Q: The target is immunoglobulin-like and fibronectin type III domain-containing protein 1, from Clupeocephala.

Target sequence: MLLVGIKKKSKVPGVMITQYVEEIPEGKSHPDFTRKPIALTIQEGKLAIFKAICVGEPYPTVTWGRNNGEVTDPEKYQPKFDPNSLEHTLEMPNIKSEQADTYKCFAVNEFGKAVVTVMLNIIEVGYKKKKAQATTETR

Starting nanobody, numbered sequentially: QVQLAESGGGLVQPGGSLRLSCSASGGSFDFFYMGWYRQAPGKQRELVASIQNGGGTTTNYADSVKGRFTISRDNVEKRVYLEMNNLKPEDTAVYYCNAVRYADPYWGQGTQVTVSS

This is the structural model for those sequences.
């Protein structure tokens, strides 16, 4: 299998696209993200959701990853797929500050690979909340 | 790094059943999307089934096996299975276990499945 790498630069800040393609028989195609996730800044404790739409024939295997850890804990990371819209989501309920990271969505079939890189930033709220509560209690 | 070993292949009559097993060692099994591919002589390797990493249940199947094959995983035993029912001669191939983390695939050595009367 001979793969040809094509890097595509996204116009969206915090989003980068890398795509590897191979010679493709008629009726087949490499993976392609037709909707890319958008960089997020989310308040701690809220729900963060990345969304992507991917195409390809055969339909690719779509996976999620991050730079400083793994996207495997089902209480923190809930990947979902809607076969009607081809939409993949990574739902991250009750977001915690340690989940701030660079995330990646990967798509792979026998004819190529595609990777979208996206930033998650988190606004820490607990520090301010604890100070406010402590001030109230010292009365 | 992960190392994969398949078992459960063999000769079976049309309409029969087989259960393939793949054991994984090394690496963190939970991190990998697992799958089965097959390759018949003179043909390209094709996806048969895949299952998401961790405790998720998202699966994907080739149209030619949907309804007949079932992929599952056991994260405690670090195994992935392919239950193959109602086997047909066109299912004859070497079946490969596959693990994908990010865009990096790892492969087993393969196990032969032959469906013949």
């Amino acid at each position: 299998m001979l793969l040809v790498g094509i890097k595509k630069k996204s116009k969206v800040p915090g989003v980068m696209i890398t795509q590897y393609v191979e010679e493709i028989p008629e009726g087949k195609s490499h993976p392609d993200f037709t909707r890319k996730p958008i960089a997020l800044t989310i308040q701690e404790g809220k729900l963060a959701i990345f969304k992507a739409i991917c195409v390809g024939e055969p339909y690719p295997t779509v996976t999620w990853g991050r730079n400083n850890g793994e996207v495997t804990d089902p209480e923190k990371y809930q990947p979902k797929f809607d076969p009607n819209s081809l939409e993949h989501t990574l739902e991250m309920p009750n977001i915690k500050s340690e989940q701030a990271d660079t995330y990646k969505c990967f798509a792979v079939n026998e004819f190529g690979k595609a990777v979208v890189t996206v930033m998650l930033n988190i606004i820490e709220v607990g520090y301010k909340k604890k100070k406010a509560q402590a001030t109230t209690e010292t009365r | 790094q992960v190392q994969l070993a398949e078992s459960g292949g063999g000769l079976v009559q049309p309409g029969g059943s087989l259960r393939l097993s793949c054991s994984a060692s090394g690496g963190s099994f939970d991190f990998f999307y697992m799958g089965w591919y097959r390759q018949a002589p003179g043909k390209q390797r094709e996806l048969v089934a895949s299952i998401q990493n961790g405790g998720g249940t998202t699966t994907n199947y080739a149209d030619s096996v949907k309804g007949r094959f079932t992929i599952s995983r056991d994260n405690v035993e670090k195994r992935v299975y392919l239950e193959m029912n109602n086997l047909k001669p066109e299912d004859t191939a070497v079946y490969y276990c596959n693990a994908v983390r990010y865009a990096d695939p790892y492969w087993g050595q393969g196990t032969q499945v032959t469906v013949s009367s």

A: All structures and binding effects here are computed, and would need confirming by experiment.

Q: Would mutating the binder's threonine 58 to valine count as affinity maturation?

A: No, it erodes predicted affinity. Thr58, in CDR2, only grazes the target's Pro79, and the valine variant has no reliable pose. Valine has a similar shape but no hydroxyl, so that polar group may matter. The starting design remains the template, our best so far.

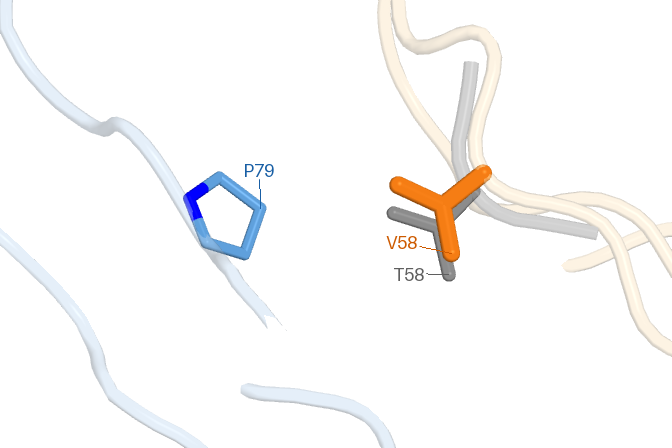
Threonine 58 (gray) to valine (orange), overlaid on the template's pose, with target Pro79 (blue). Here and below, any dashes link polar atoms that lie close in one sampled model; the text counts only contacts that most of the models share.

Q: What's the verdict on tyrosine 102 to glycine?

A: Unfavourable, with weaker predicted binding. In CDR3, Tyr102 rests against the target's Gly65 and Phe106 and hydrogen-bonds to its Glu70. The variant cannot be placed with confidence, plausibly because removing the whole side chain leaves that surface uncovered.

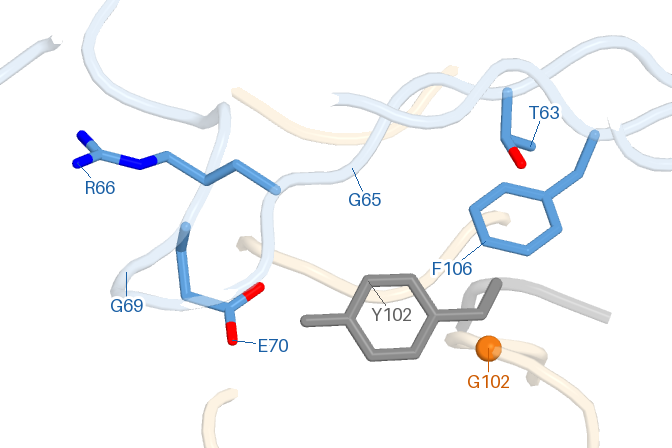
Tyrosine 102 to glycine, overlaid on the template's pose, with target Gly65, Glu70 and Phe106.

Q: If we change phenylalanine 31 to arginine, should we expect the binder to improve?

A: No, expect no meaningful change. Phe31, in CDR1, lies against the target's Glu70. Arginine could in principle pair with that acid, but the variant's pose is too uncertain to support a salt bridge. The template keeps phenylalanine.

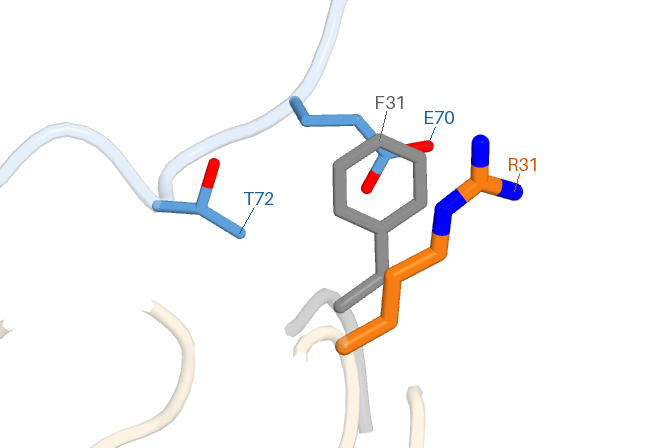
Phenylalanine 31 to arginine, with target Glu70 and Thr72.

Q: Compared with the template, does arginine 101 to phenylalanine improve binding?

A: No, modelled binding declines. Arg101, in CDR3, forms a salt bridge with the target's Glu70. An uncharged ring cannot replace that pairing, which probably explains the decline, though no dependable pose emerges.

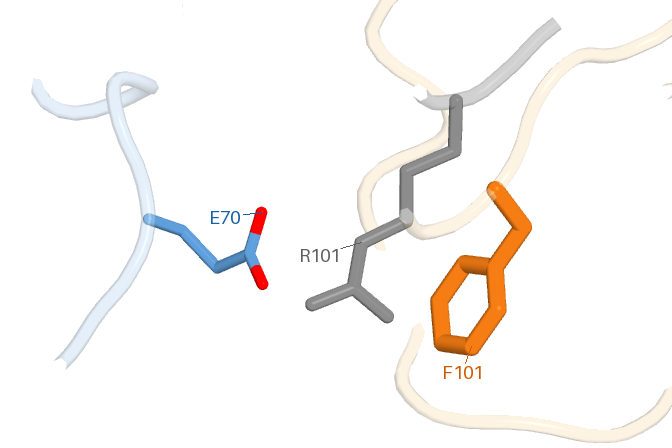
Arginine 101 to phenylalanine, overlaid on the template's pose, with target Glu70.

Q: Is the threonine 58 to serine variant predicted to bind more strongly?

A: Yes, it is predicted to bind more strongly. Threonine's marginal contact gives way to a hydrogen bond from Ser58 to the backbone of the target's Pro79. Keeping the hydroxyl while shedding the methyl may allow a closer approach. This becomes the template.

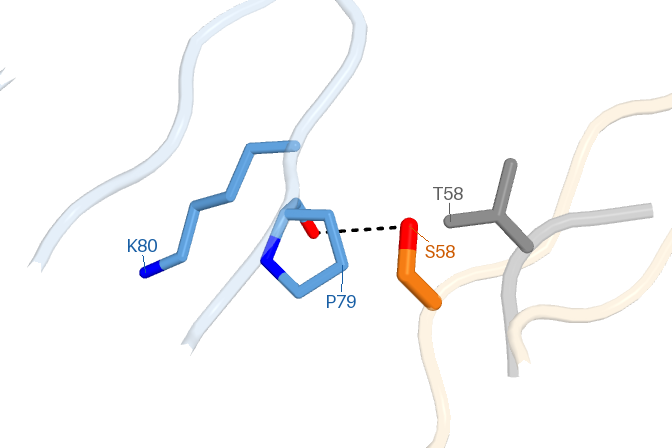
Threonine 58 to serine, with target Pro79 and Lys80.

Q: Would glycine 56 to tyrosine be an affinity-maturing mutation?

A: No, computed affinity falls sharply. Gly56, in CDR2, just brushes the target's Pro74, and the variant has no convincing placement. The loop may lack room for a side chain, or need backbone angles that favour glycine.

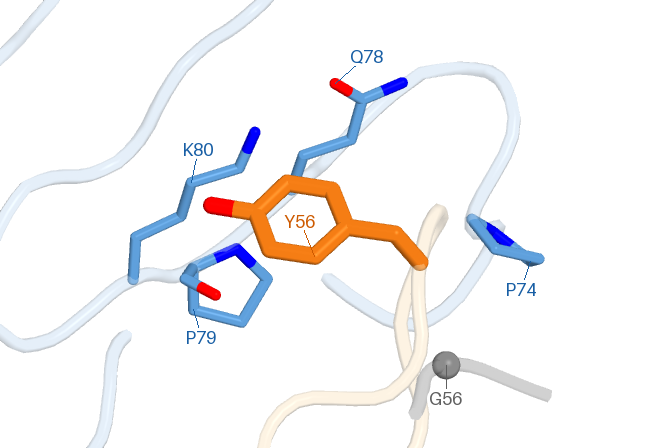
Glycine 56 to tyrosine, overlaid on the template's pose, with target Pro74 and Pro79.

Q: How does glycine 55 to proline fare?

A: Very unfavourably, with much weaker predicted binding. Gly55 sits in the same loop, lightly touching the target's Thr72 and Pro74. Proline restricts the backbone and removes its amide hydrogen, which could distort the turn, but the resulting pose is uncertain.

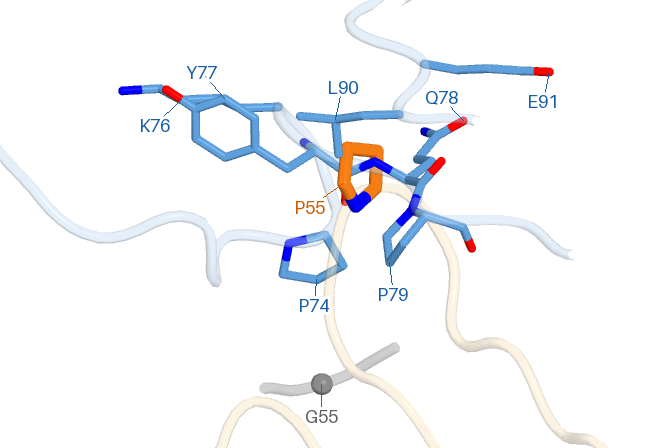
Glycine 55 to proline, overlaid on the template's pose, with target Pro74, Tyr77 and Pro79.

Q: Should we expect an improvement from proline 105 to lysine?

A: No, expect a steep decline. Pro105, in CDR3, nestles against the target's Val108, while the lysine variant finds no trustworthy pose. A flexible, charged side chain may sacrifice both a compact nonpolar contact and the loop's rigidity.

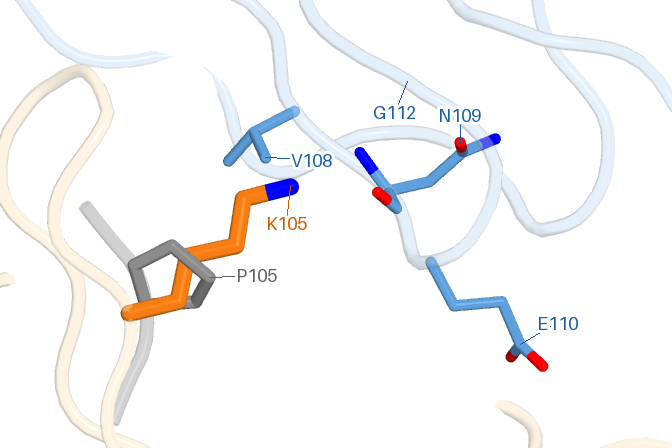
Proline 105 to lysine, overlaid on the template's pose, with target Val108 and Glu110.

Q: Does glutamine 52 to leucine bind better than the template?

A: No, predicted binding drops a long way. Gln52, in CDR2, leans on the target's Pro79. Leucine might seem suited to a proline ring, yet its variant cannot be positioned reliably. Glutamine's polar tip or longer reach may matter, although that contact alone doesn't explain the loss.

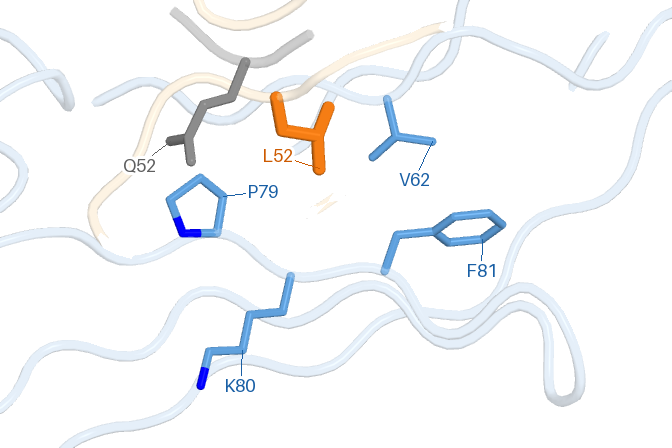
Glutamine 52 to leucine, with target Val62, Pro79 and Phe81.

Q: Is glycine 56 to asparagine predicted to strengthen binding?

A: No, the prediction is for far weaker binding. Gly56 has only its glancing contact with the target's Pro74, and again the variant's pose is unresolved. Asparagine is smaller than tyrosine and often tolerates glycine-like backbone angles, so the two trials suggest very little room here.

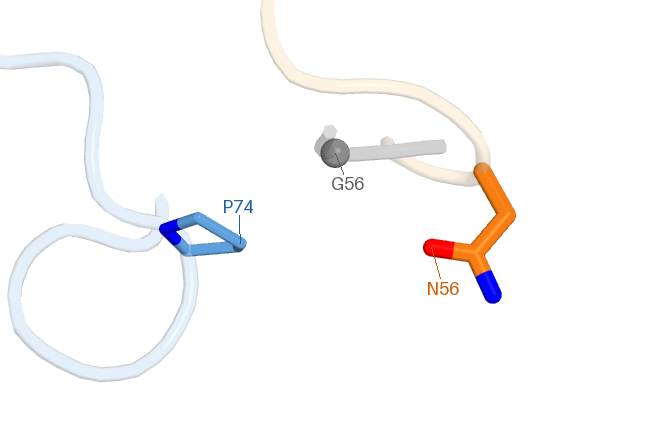
Glycine 56 to asparagine, overlaid on the template's pose, with target Pro74.

Q: Would glycine 54 to serine mature affinity?

A: No, it greatly erodes modelled affinity. Gly54 skims the target's Thr72, and even this small addition leaves the binding arrangement in doubt. With so little direct contact to lose, the likelier cost is to the shape of CDR2.

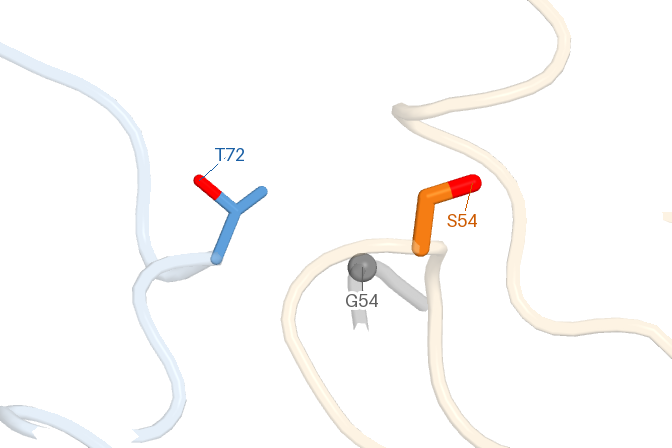
Glycine 54 to serine, with target Thr72.

Q: What's the verdict on tyrosine 102 to phenylalanine?

A: Neutral, with predicted binding about the same. Phe102 keeps the backbone hydrogen bond to target Thr63 that Tyr102 makes in this template, and still meets target Phe106. It gives up the Gly65 contact and the hydrogen bond to Glu70, suggesting that those are dispensable. Tyrosine stays.

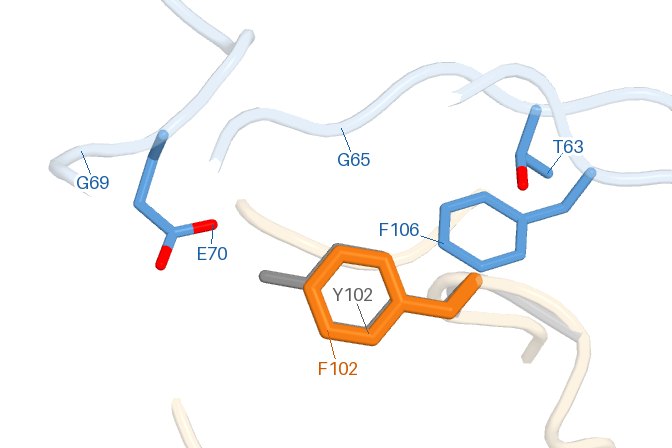
Tyrosine 102 to phenylalanine, with target Thr63, Glu70 and Phe106.

Q: If we introduce asparagine 53 to glutamine, should the binder improve?

A: Yes, a large improvement is expected. Asn53, in CDR2, hydrogen-bonds to the backbone of the target's Val71 and rests on its Thr72. Gln53 bonds to the backbones of both Val71 and Trp64, and lies against Trp64 instead. Its extra methylene seems to let the amide bridge two stretches of the target.

Elsewhere, the binder's Gly55 gains a backbone-to-backbone hydrogen bond with target Thr72, its Tyr102 reaches target Trp64, and its Tyr33 shifts from target Thr63 to Thr61. This is the new template.

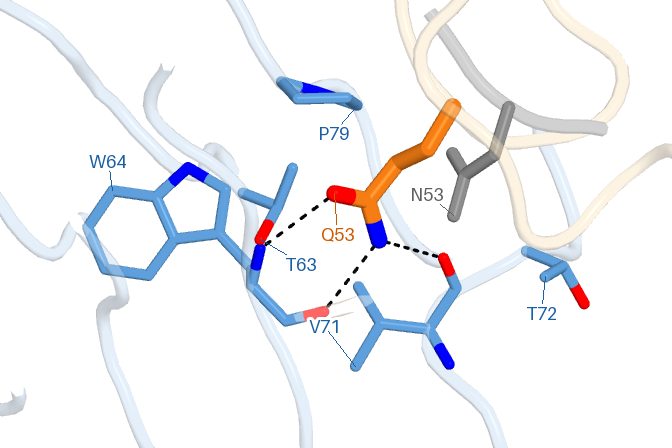
Asparagine 53 to glutamine, with target Trp64, Val71 and Thr72.

Q: Against that template, does glycine 55 to serine improve binding?

A: No, computed binding declines severely. Gly55's backbone hydrogen bond with the target's Thr72 disappears, leaving Ser55 in faint contact with Thr72 and Pro74. As with proline, the loop probably cannot hold the shape that glycine allows.

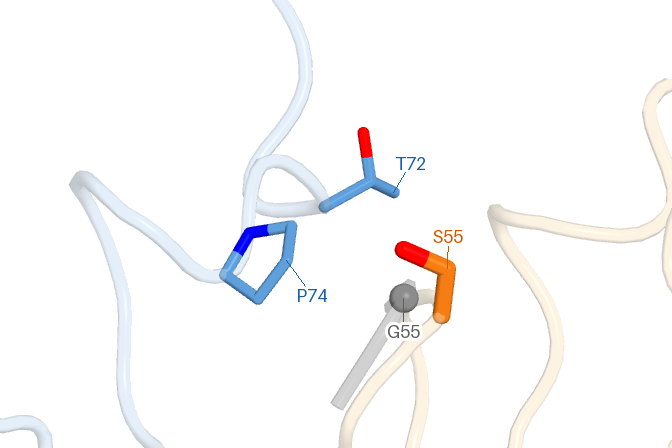
Glycine 55 to serine, with target Thr72 and Pro74.

Q: Is the tyrosine 33 to arginine variant predicted to bind more tightly?

A: No, it is predicted to bind much more weakly. Tyr33, in CDR1, covers Thr61 on a target strand, and the variant has no clear pose. A flexible, charged chain may be a poor substitute for the ring's broad face.

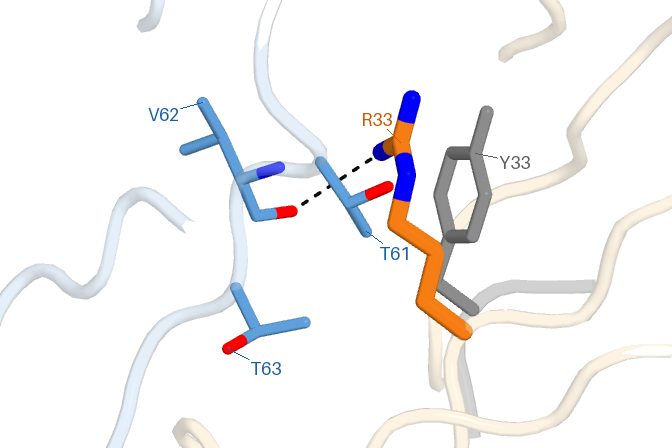
Tyrosine 33 to arginine, with target Thr61, Val62 and Thr63.

Q: Would tyrosine 33 to glutamate raise affinity?

A: No, predicted affinity falls steeply. Tyrosine's contact with target Thr61 again gives way to an uncertain pose. Since both charges fare badly, losing the ring or burying a charge seems a likelier cause than the charge's sign.

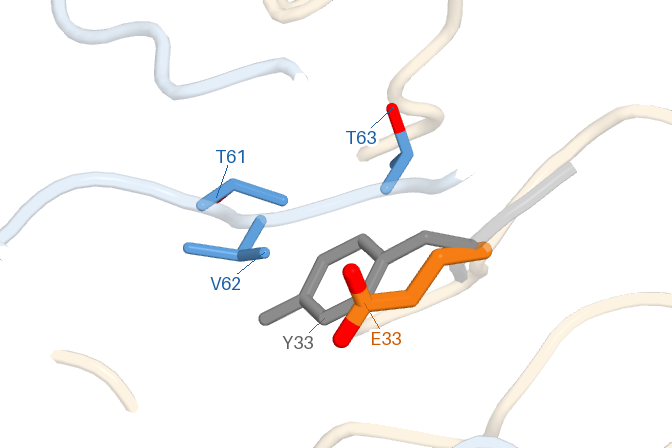
Tyrosine 33 to glutamate, overlaid on the template's pose, with target Thr61 and Thr63.

Q: And the verdict on tyrosine 102 to arginine?

A: Favourable: predicted binding improves. Arg102 retains the backbone hydrogen bond to the target's Thr63 and the contact with its Phe106, but loses tyrosine's contacts with Trp64, Gly65 and Glu70. Meanwhile, the binder's Gln52 gains a hydrogen bond to the backbone of target Val62.

Arginine's long chain can apparently cover Phe106 as the rings do and glycine cannot. Its own contacts don't explain the gain, which may come indirectly through Gln52. The mutation joins the template.

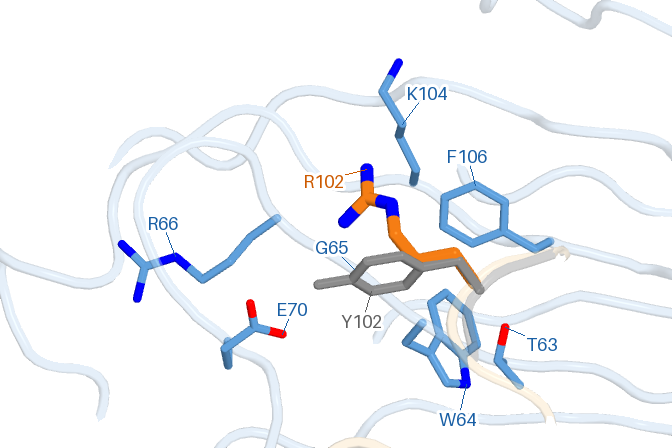
Tyrosine 102 to arginine, with target Thr63, Glu70 and Phe106.

Q: Which design comes out best overall?

A: The one combining threonine 58 to serine, asparagine 53 to glutamine and tyrosine 102 to arginine. It is predicted to bind far better than the start, with a confidently modelled interface.

Final sequence: QVQLAESGGGLVQPGGSLRLSCSASGGSFDFFYMGWYRQAPGKQRELVASIQQGGGTSTNYADSVKGRFTISRDNVEKRVYLEMNNLKPEDTAVYYCNAVRRADPYWGQGTQVTVSS

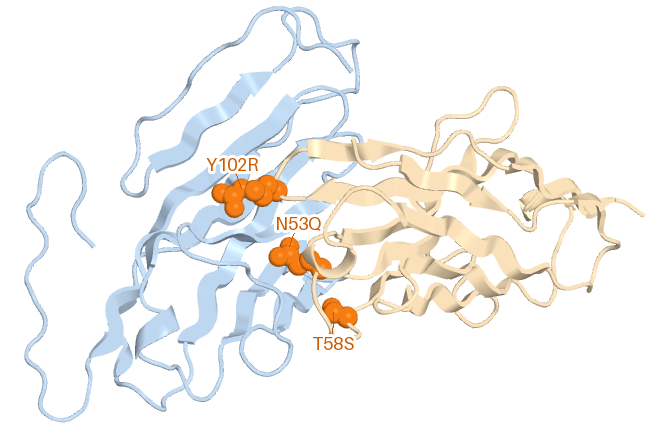
The final complex, with the target pale blue, the binder pale orange, and its Gln53, Ser58 and Arg102 side chains as orange spheres.

Q: What does this target want from a binder?

A: The predictions favour a CDR2 that hydrogen-bonds to exposed target backbone: glutamine at 52 for Val62, glutamine at 53 for Trp64 and Val71, and a small hydroxyl at 58 for Pro79. They also favour glycines at 54 to 56, with Gly55 meeting the backbone of target Thr72.

In the other loops, they prefer tyrosine at 33 over target Thr61, arginine at 101 paired with target Glu70, and proline at 105 against target Val108. Position 102 seems to need enough side chain to reach target Phe106, with arginine the best of those tried.

They argue against replacing those glycines, putting a charge at 33 or lysine at 105, stripping the side chain from 102, or trading the polar groups at 52, 58 and 101 for nonpolar ones.